The target was a knottin (scorpion toxin family) from Lupinus, possibly a single domain of the protein.

Target sequence: MAEAFVKKMTLFIVVTLLVWKIQPAECNALNYPLSPCSQPDCMDNCKRILRELYIIGFCANISSCICIYI

Starting nanobody, numbered sequentially along the chain: DVQLVESGGGLVHPGGSLRLSCAASGRTSNIRVMGWFRQAPGKDREFVAAIILRSGSTYYADSVQGRFTISRDNDKNSVYLQMNSLKPEDTAVYYCAAAVVEYDDGELKVEDYWGRGTQVTVSS

The predicted pose of the binder on its target:
């Protein structure tokens, strides 16, 4: 049972990575808690966290920054 | 490289609706994200809505969630903002924005482009 679970997780990881590699780059999002959230601070934090994967950051509200990345 | 032209702004009473359009031209094939920001007098520019062009995934500021809808027409390289149940607090200049992602010499480059803006006024 433990070996079957590990094989399933390994296959899922490999398939996920292969799909990511052979598909055009897709954008993902993450929610970064930031209070207070300002547009410049949100963008700066998104760039720091995501570095070369960063696309854009924006405040959904005063306490939430959404980072879009590849 | 990329030009963005907004239209559809105007004056409307509270509770009314407006539809904004943003047409992109130039090197549009590498645009990955388009969206809307707004700026009211004396305030910082704030996020309104964004759409990932390939997937159609959408994101909204909490203040507009449920009232505004962003949509796309990839054939026309355009995005739209349907604004319903407008409030005086929605009064602002609305700017279209686009994030262009290019692969340059093995390195990912991101460029932001902005339109000139369109005025939306919600007033009795």
């Amino acid at each position: 049972m433990a070996e079957a679970f590990v094989k399933k997780m390994t296959l899922f990881i490999v398939v996920t990575l292969l799909v990511w590699k052979i598909q055009p780059a897709e954008c993902n999002a993450l929610n970064y808690p930031l209070s207070p959230c300002s547009q410049p601070d949100c963008m700066d934090n998104c760039k720091r966290i995501l570095r070369e994967l960063y696309i854009i950051g924006f405040c959904a509200n005063i306490s939430s920054c959404i980072c879009i990345y590849i | 490289d990329v030009q963005l032209v907004e239209s559809g702004g105007g004056l409307v009473h509270p509770g009314g609706s407006l539809r904004l359009s943003c047409a992109a031209s130039g090197r549009t094939s590498n645009i990955r994200v388009m969206g809307w920001f707004r700026q009211a007098p004396g305030k910082d520019r704030e996020f309104v809505a964004a759409i990932i062009l390939r997937s159609g995934s959408t994101y909204y500021a909490d203040s507009v969630q449920g009232r505004f809808t962003i949509s796309r027409d990839n054939d026309k390289n355009s995005v739209y903002l349907q604004m319903n149940s407008l409030k005086p607090e929605d009064t602002a200049v609305y700017y279209c924005a686009a994030a262009v992602v290019e692969y340059d010499d093995g390195e990912l480059k991101v460029e932001d482009y902005w339109g000139r803006g369109t005025q939306v006024t919600v007033s009795s």

All structures and binding outcomes here were predicted by computer rather than measured.

The first step changed the binder's R to K at position 54, in CDR2. Against the target, this variant was predicted to perform on par with the starting design, which remained the current lead. The arginine had rested against target P24, whereas lysine only grazed it, suggesting that this loop contact contributed little.

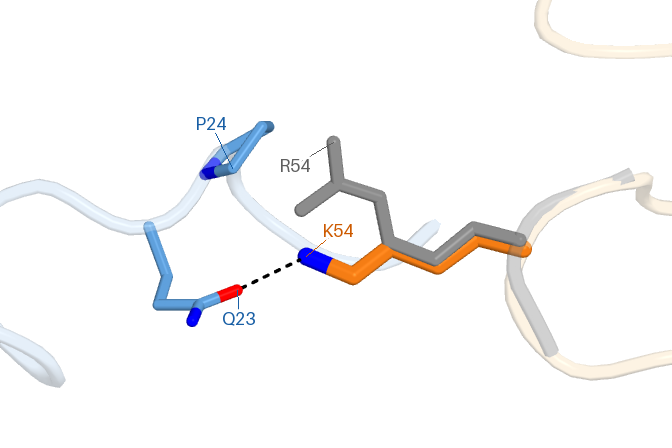
R to K at position 54 near target Q23 and P24, with the old side chain gray, the new one orange and target residues blue. In every panel, a dashed line is a polar contact in that particular model; the discussion ignores those that don't recur across predictions.

The second step combined R to F at position 54 with V to M at position 101, in CDR3. The modelled variant behaved as a binder equivalent to the current lead and was set aside. Phenylalanine kept the contact with target P24, while methionine retained target I70 but lost I55. Binder V33 and I52 also picked up target I56 and I68, respectively, with no net benefit.

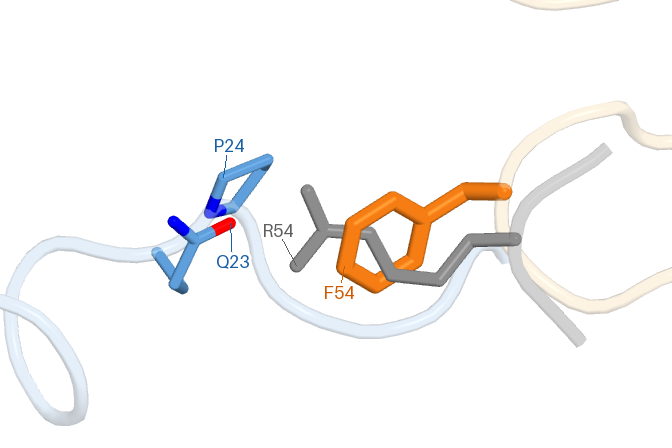
R to F at position 54, beside target Q23 and P24.

Next came R to P at position 32, in CDR1, with I to Y at position 52, in CDR2. In silico, the pair lowered the expected affinity, and it was dropped. Binder R32 had brushed target A25 and C27, and I52 had leaned on C27. The variant could not be placed reliably on the target. Proline may have strained its loop, or tyrosine may have crowded the interface.

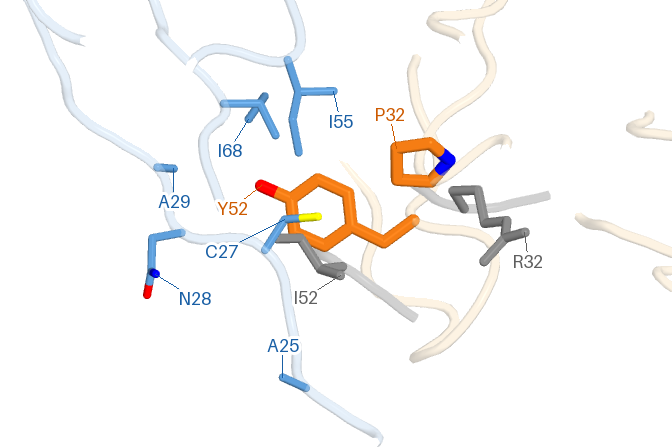
R to P at position 32 and I to Y at position 52, with target A25, C27 and I68 among the neighbors.

The variant with Y to M at position 59, in CDR2, was then compared with the current lead. Its predicted binding was judged worse, so tyrosine stayed. The ring had lain against a hydrophobic cluster of target A29, F58, I66 and I68. Methionine yielded no dependable binding geometry, perhaps because a flexible chain could not replace a broad, flat surface.

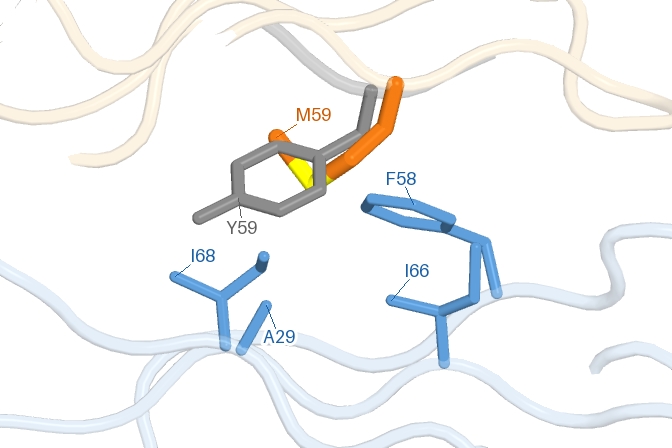
Y to M at position 59, facing target A29, F58, I66 and I68.

Under Y to F at position 59, computed binding was unaffected, and the current lead stood. Phenylalanine reached the same target residues as tyrosine. Together with the methionine result, this suggested that the aromatic ring mattered and the hydroxyl was dispensable.

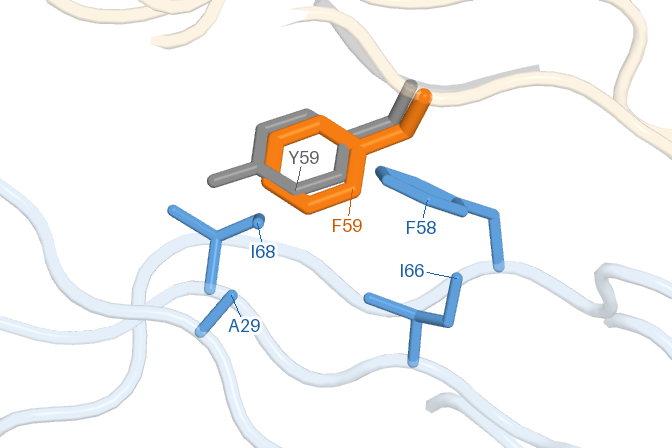
Y to F at position 59, facing target A29, F58, I66 and I68.

The sixth step paired I to L at position 52 with V to E at position 101. This variant was predicted to perform level with the current lead and was not adopted. Position 52 traded target C27 for I68. Glutamate, a poor chemical match for nonpolar side chains, lost target I55 and only skimmed I70, while binder V33 gained target I56. These shifts may have offset one another.

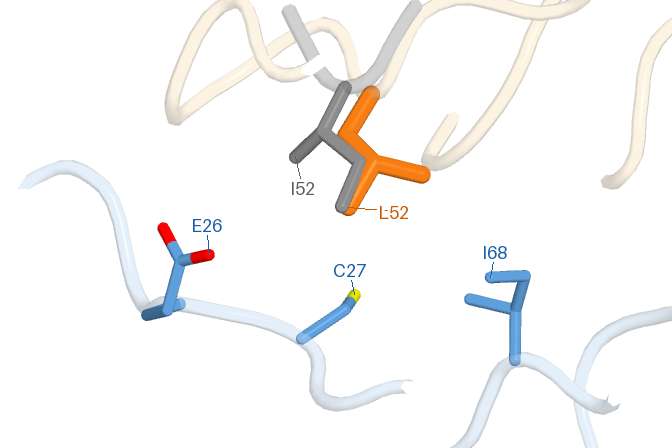
I to L at position 52, near target E26, C27 and I68.

With V to Y at position 110, in CDR3, the modelled nanobody behaved as an equivalent binder, and the current lead was retained. Valine had sat against target I55, and tyrosine lay against target Y54 instead, apparently an even exchange.

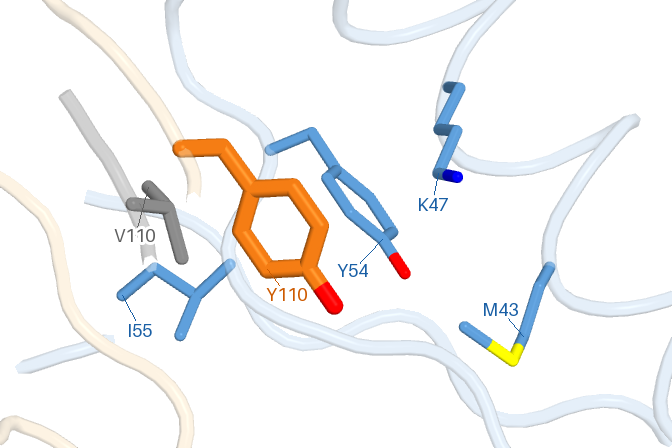
V to Y at position 110, with target M43, K47, Y54 and I55.

The eighth step introduced A to F at position 50, in CDR2. In silico, this reduced the expected affinity, and alanine was kept. Its methyl group had fitted against target F58, whereas the variant had no convincing placement. Two aromatic rings can pair favorably, but there was probably too little room here.

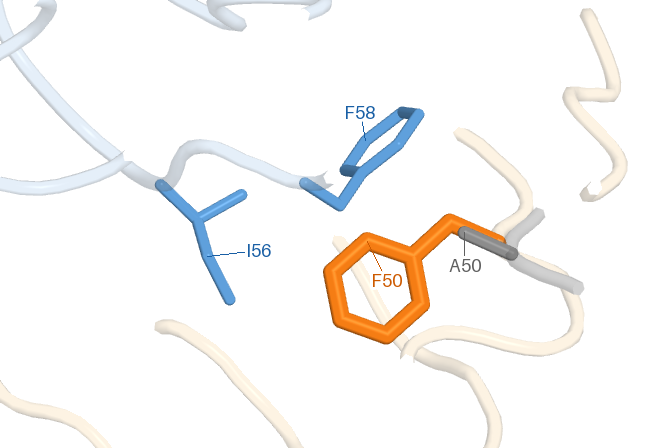
A to F at position 50, beside target I56 and F58.

A to W at position 50 was also assessed against the current lead. Its computed binding was judged worse, and it was discarded. Again, no trustworthy complex emerged. Both results were consistent with target F58 needing a small partner at this position.

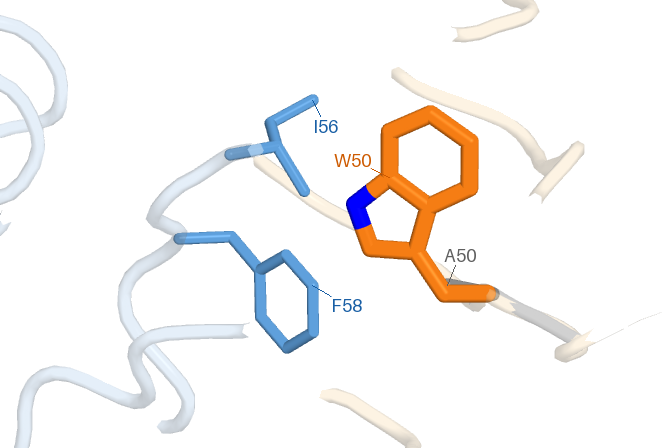
A to W at position 50, overlaid on the earlier design's pose near target I56 and F58.

Under V to S at position 110, predicted binding was far better, and this variant became the current lead. Where valine had pressed against target I55, serine only lightly touched Y54 and I55, and binder R54 lost its contact with target P24. These contacts did not explain so large a gain. Possibly a small polar group suited the spot better than valine or tyrosine.

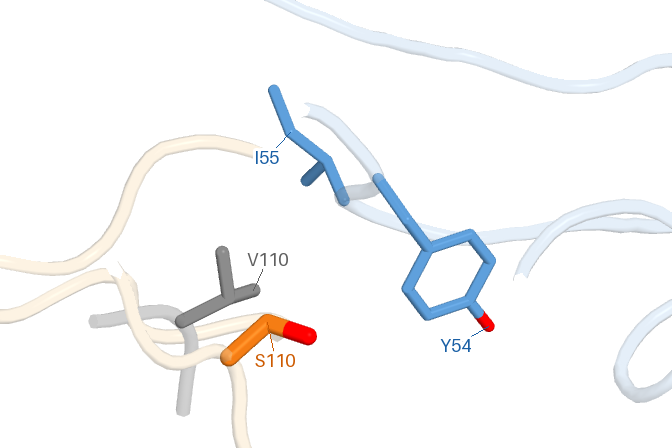
V to S at position 110, next to target Y54 and I55.

The next step added I to W at position 52 and R to T at position 54. Against the target, the variant was predicted to perform far worse than the current lead, so neither replacement was kept. Binder I52 and R54 had contacted target C27 and A25, respectively, but the variant's position was uncertain. Since position 52 had tolerated leucine and both variants with an aromatic there had fared poorly, excess bulk was a plausible cause, though never tested alone.

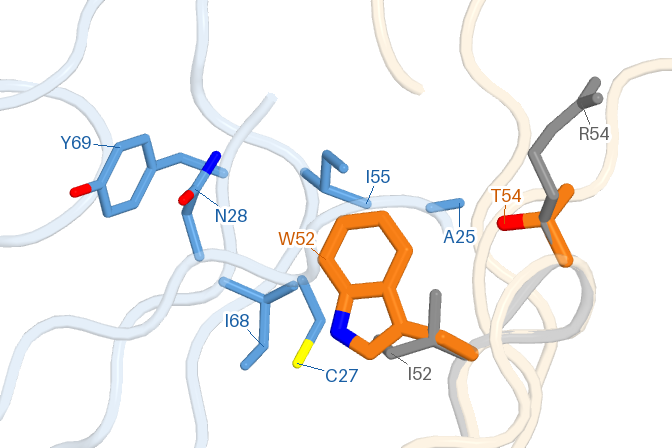
I to W at position 52 and R to T at position 54, overlaid on the earlier design's pose near target A25, C27 and I68.

With S to E at position 57, in CDR2, the modelled variant behaved as an improved binder and became the current lead. Neither residue made a persistent target contact, but binder R54 gained a hydrogen bond to the backbone of target P24. The benefit may have been indirect, through the positioning of the loop.

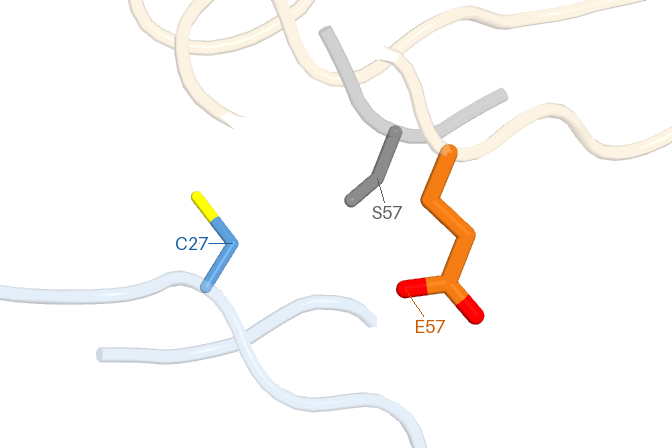
S to E at position 57, shown with target C27.

Two CDR3 replacements followed, A to K at position 99 and S to M at position 110. In silico, they sharply lowered the expected affinity and were rejected. In the current lead, binder A99 nestled against target I56, while S110 now contacted target I55 and hydrogen-bonded to the backbone of Y54. The variant gave no reliable complex. Lysine may have forced a charge against a nonpolar surface, and methionine lacked serine's hydroxyl, so either or both could have been responsible.

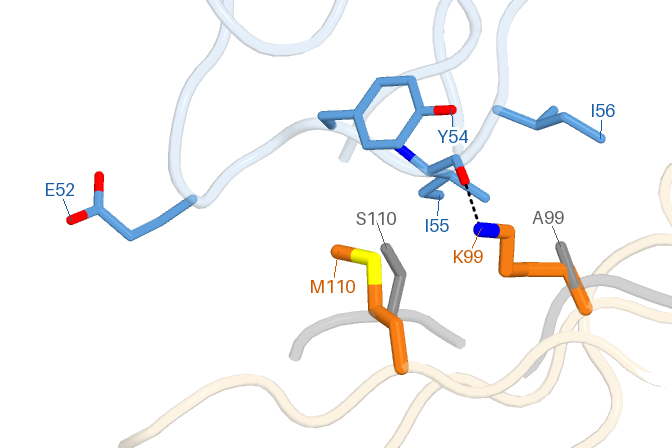
A to K at position 99 and S to M at position 110, with target E52, Y54, I55 and I56.

Y to N at position 59 was weighed against the current lead. Its predicted binding was judged far worse, and tyrosine was retained. Asparagine still met target F58 and I66 but no longer reached A29 or I68. Binder V33 and A99 also lost target I56, and R54 lost its hydrogen bond to target P24. Such widespread losses suggested that the ring helped seat the whole nanobody.

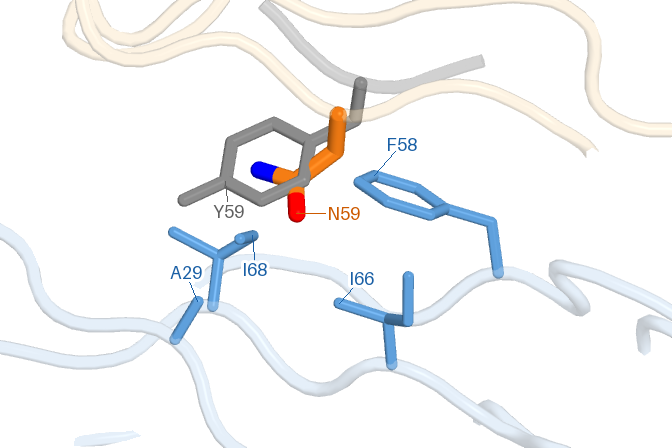
Y to N at position 59, facing target A29, F58, I66 and I68.

Under A to Q at position 99, computed binding was worse, and alanine stayed. Glutamine added target I55 to the existing I56 contact, but binder V33 lost target I56 and framework residue F37 lost target F58. The longer polar side chain seemed to make its contacts at the expense of others.

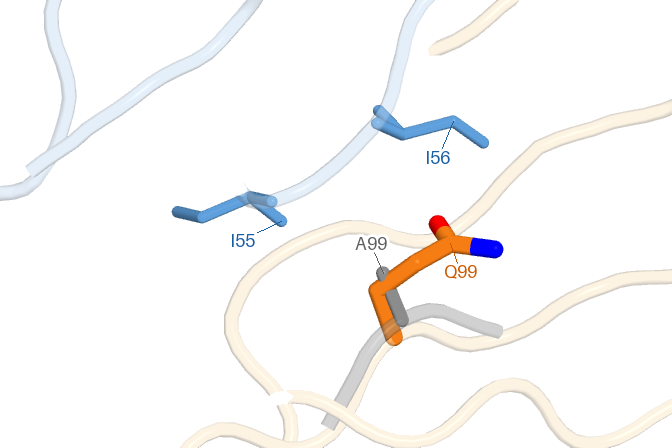
A to Q at position 99, beside target I55 and I56.

Another CDR3 step combined E to R at position 107 with D to L at position 112. This variant was predicted to perform better than the current lead and replaced it. Binder E107 had made no lasting contact, whereas arginine formed a salt bridge with target E52. Binder D112 had only grazed target M43, Y54, I55 and I56, whereas leucine settled against M43 and I56. Binder F37 also gained target M43, although A99 lost target I56. Both the opposite charge and the hydrophobic match made chemical sense, but neither could be credited separately.

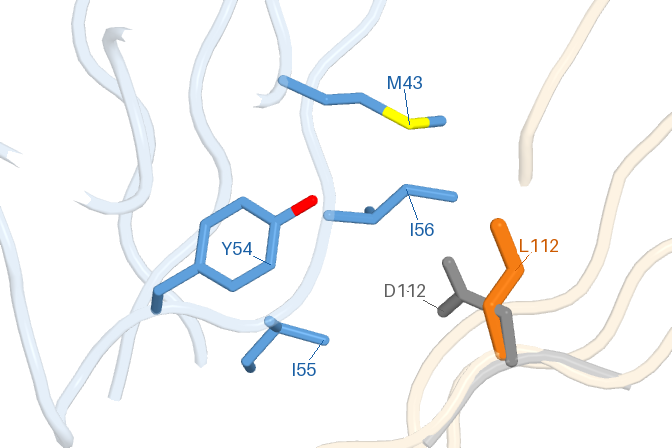
D to L at position 112, with target M43, Y54, I55 and I56.

The best design overall thus carried S to E at position 57, E to R at position 107, V to S at position 110 and D to L at position 112. Its predicted binding was far better than that of the starting nanobody, and its interface was modelled with confidence.

Final sequence: DVQLVESGGGLVHPGGSLRLSCAASGRTSNIRVMGWFRQAPGKDREFVAAIILRSGETYYADSVQGRFTISRDNDKNSVYLQMNSLKPEDTAVYYCAAAVVEYDDGRLKSELYWGRGTQVTVSS

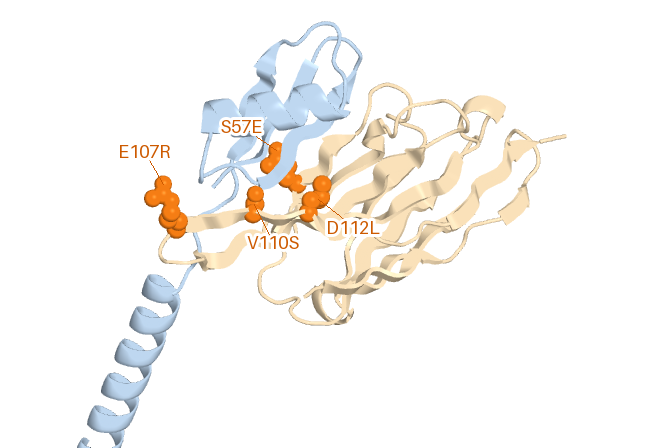
The whole final complex, with the target pale blue, the binder pale orange and side chains that differ from the start as orange spheres.

The predictions favored a binder that covered the target's hydrophobic strands with closely fitting side chains. An aromatic Y or F at binder position 59 spanned target A29, F58, I66 and I68, while binder F37, F47 and a small A50 gathered around target F58. Nonpolar binder residues at 33, 52, 101, 108 and 112 extended the coverage to target C27, M43, I55, I56 and I70.

Among polar residues, the predictions favored serine at binder position 110, beside the backbone of target Y54, and glutamate at 57. Arginine at 107, opposite target E52, was favored in combination with leucine at 112. Binder D62 hydrogen-bonded to target A60 and N61 but was never varied, and positions 54 and 101 tolerated some variety. The predictions argued against removing the ring at 59, placing large aromatics at 50 or lengthening 99 with a polar side chain and, on evidence from paired replacements only, against aromatics at 52 and methionine at 110.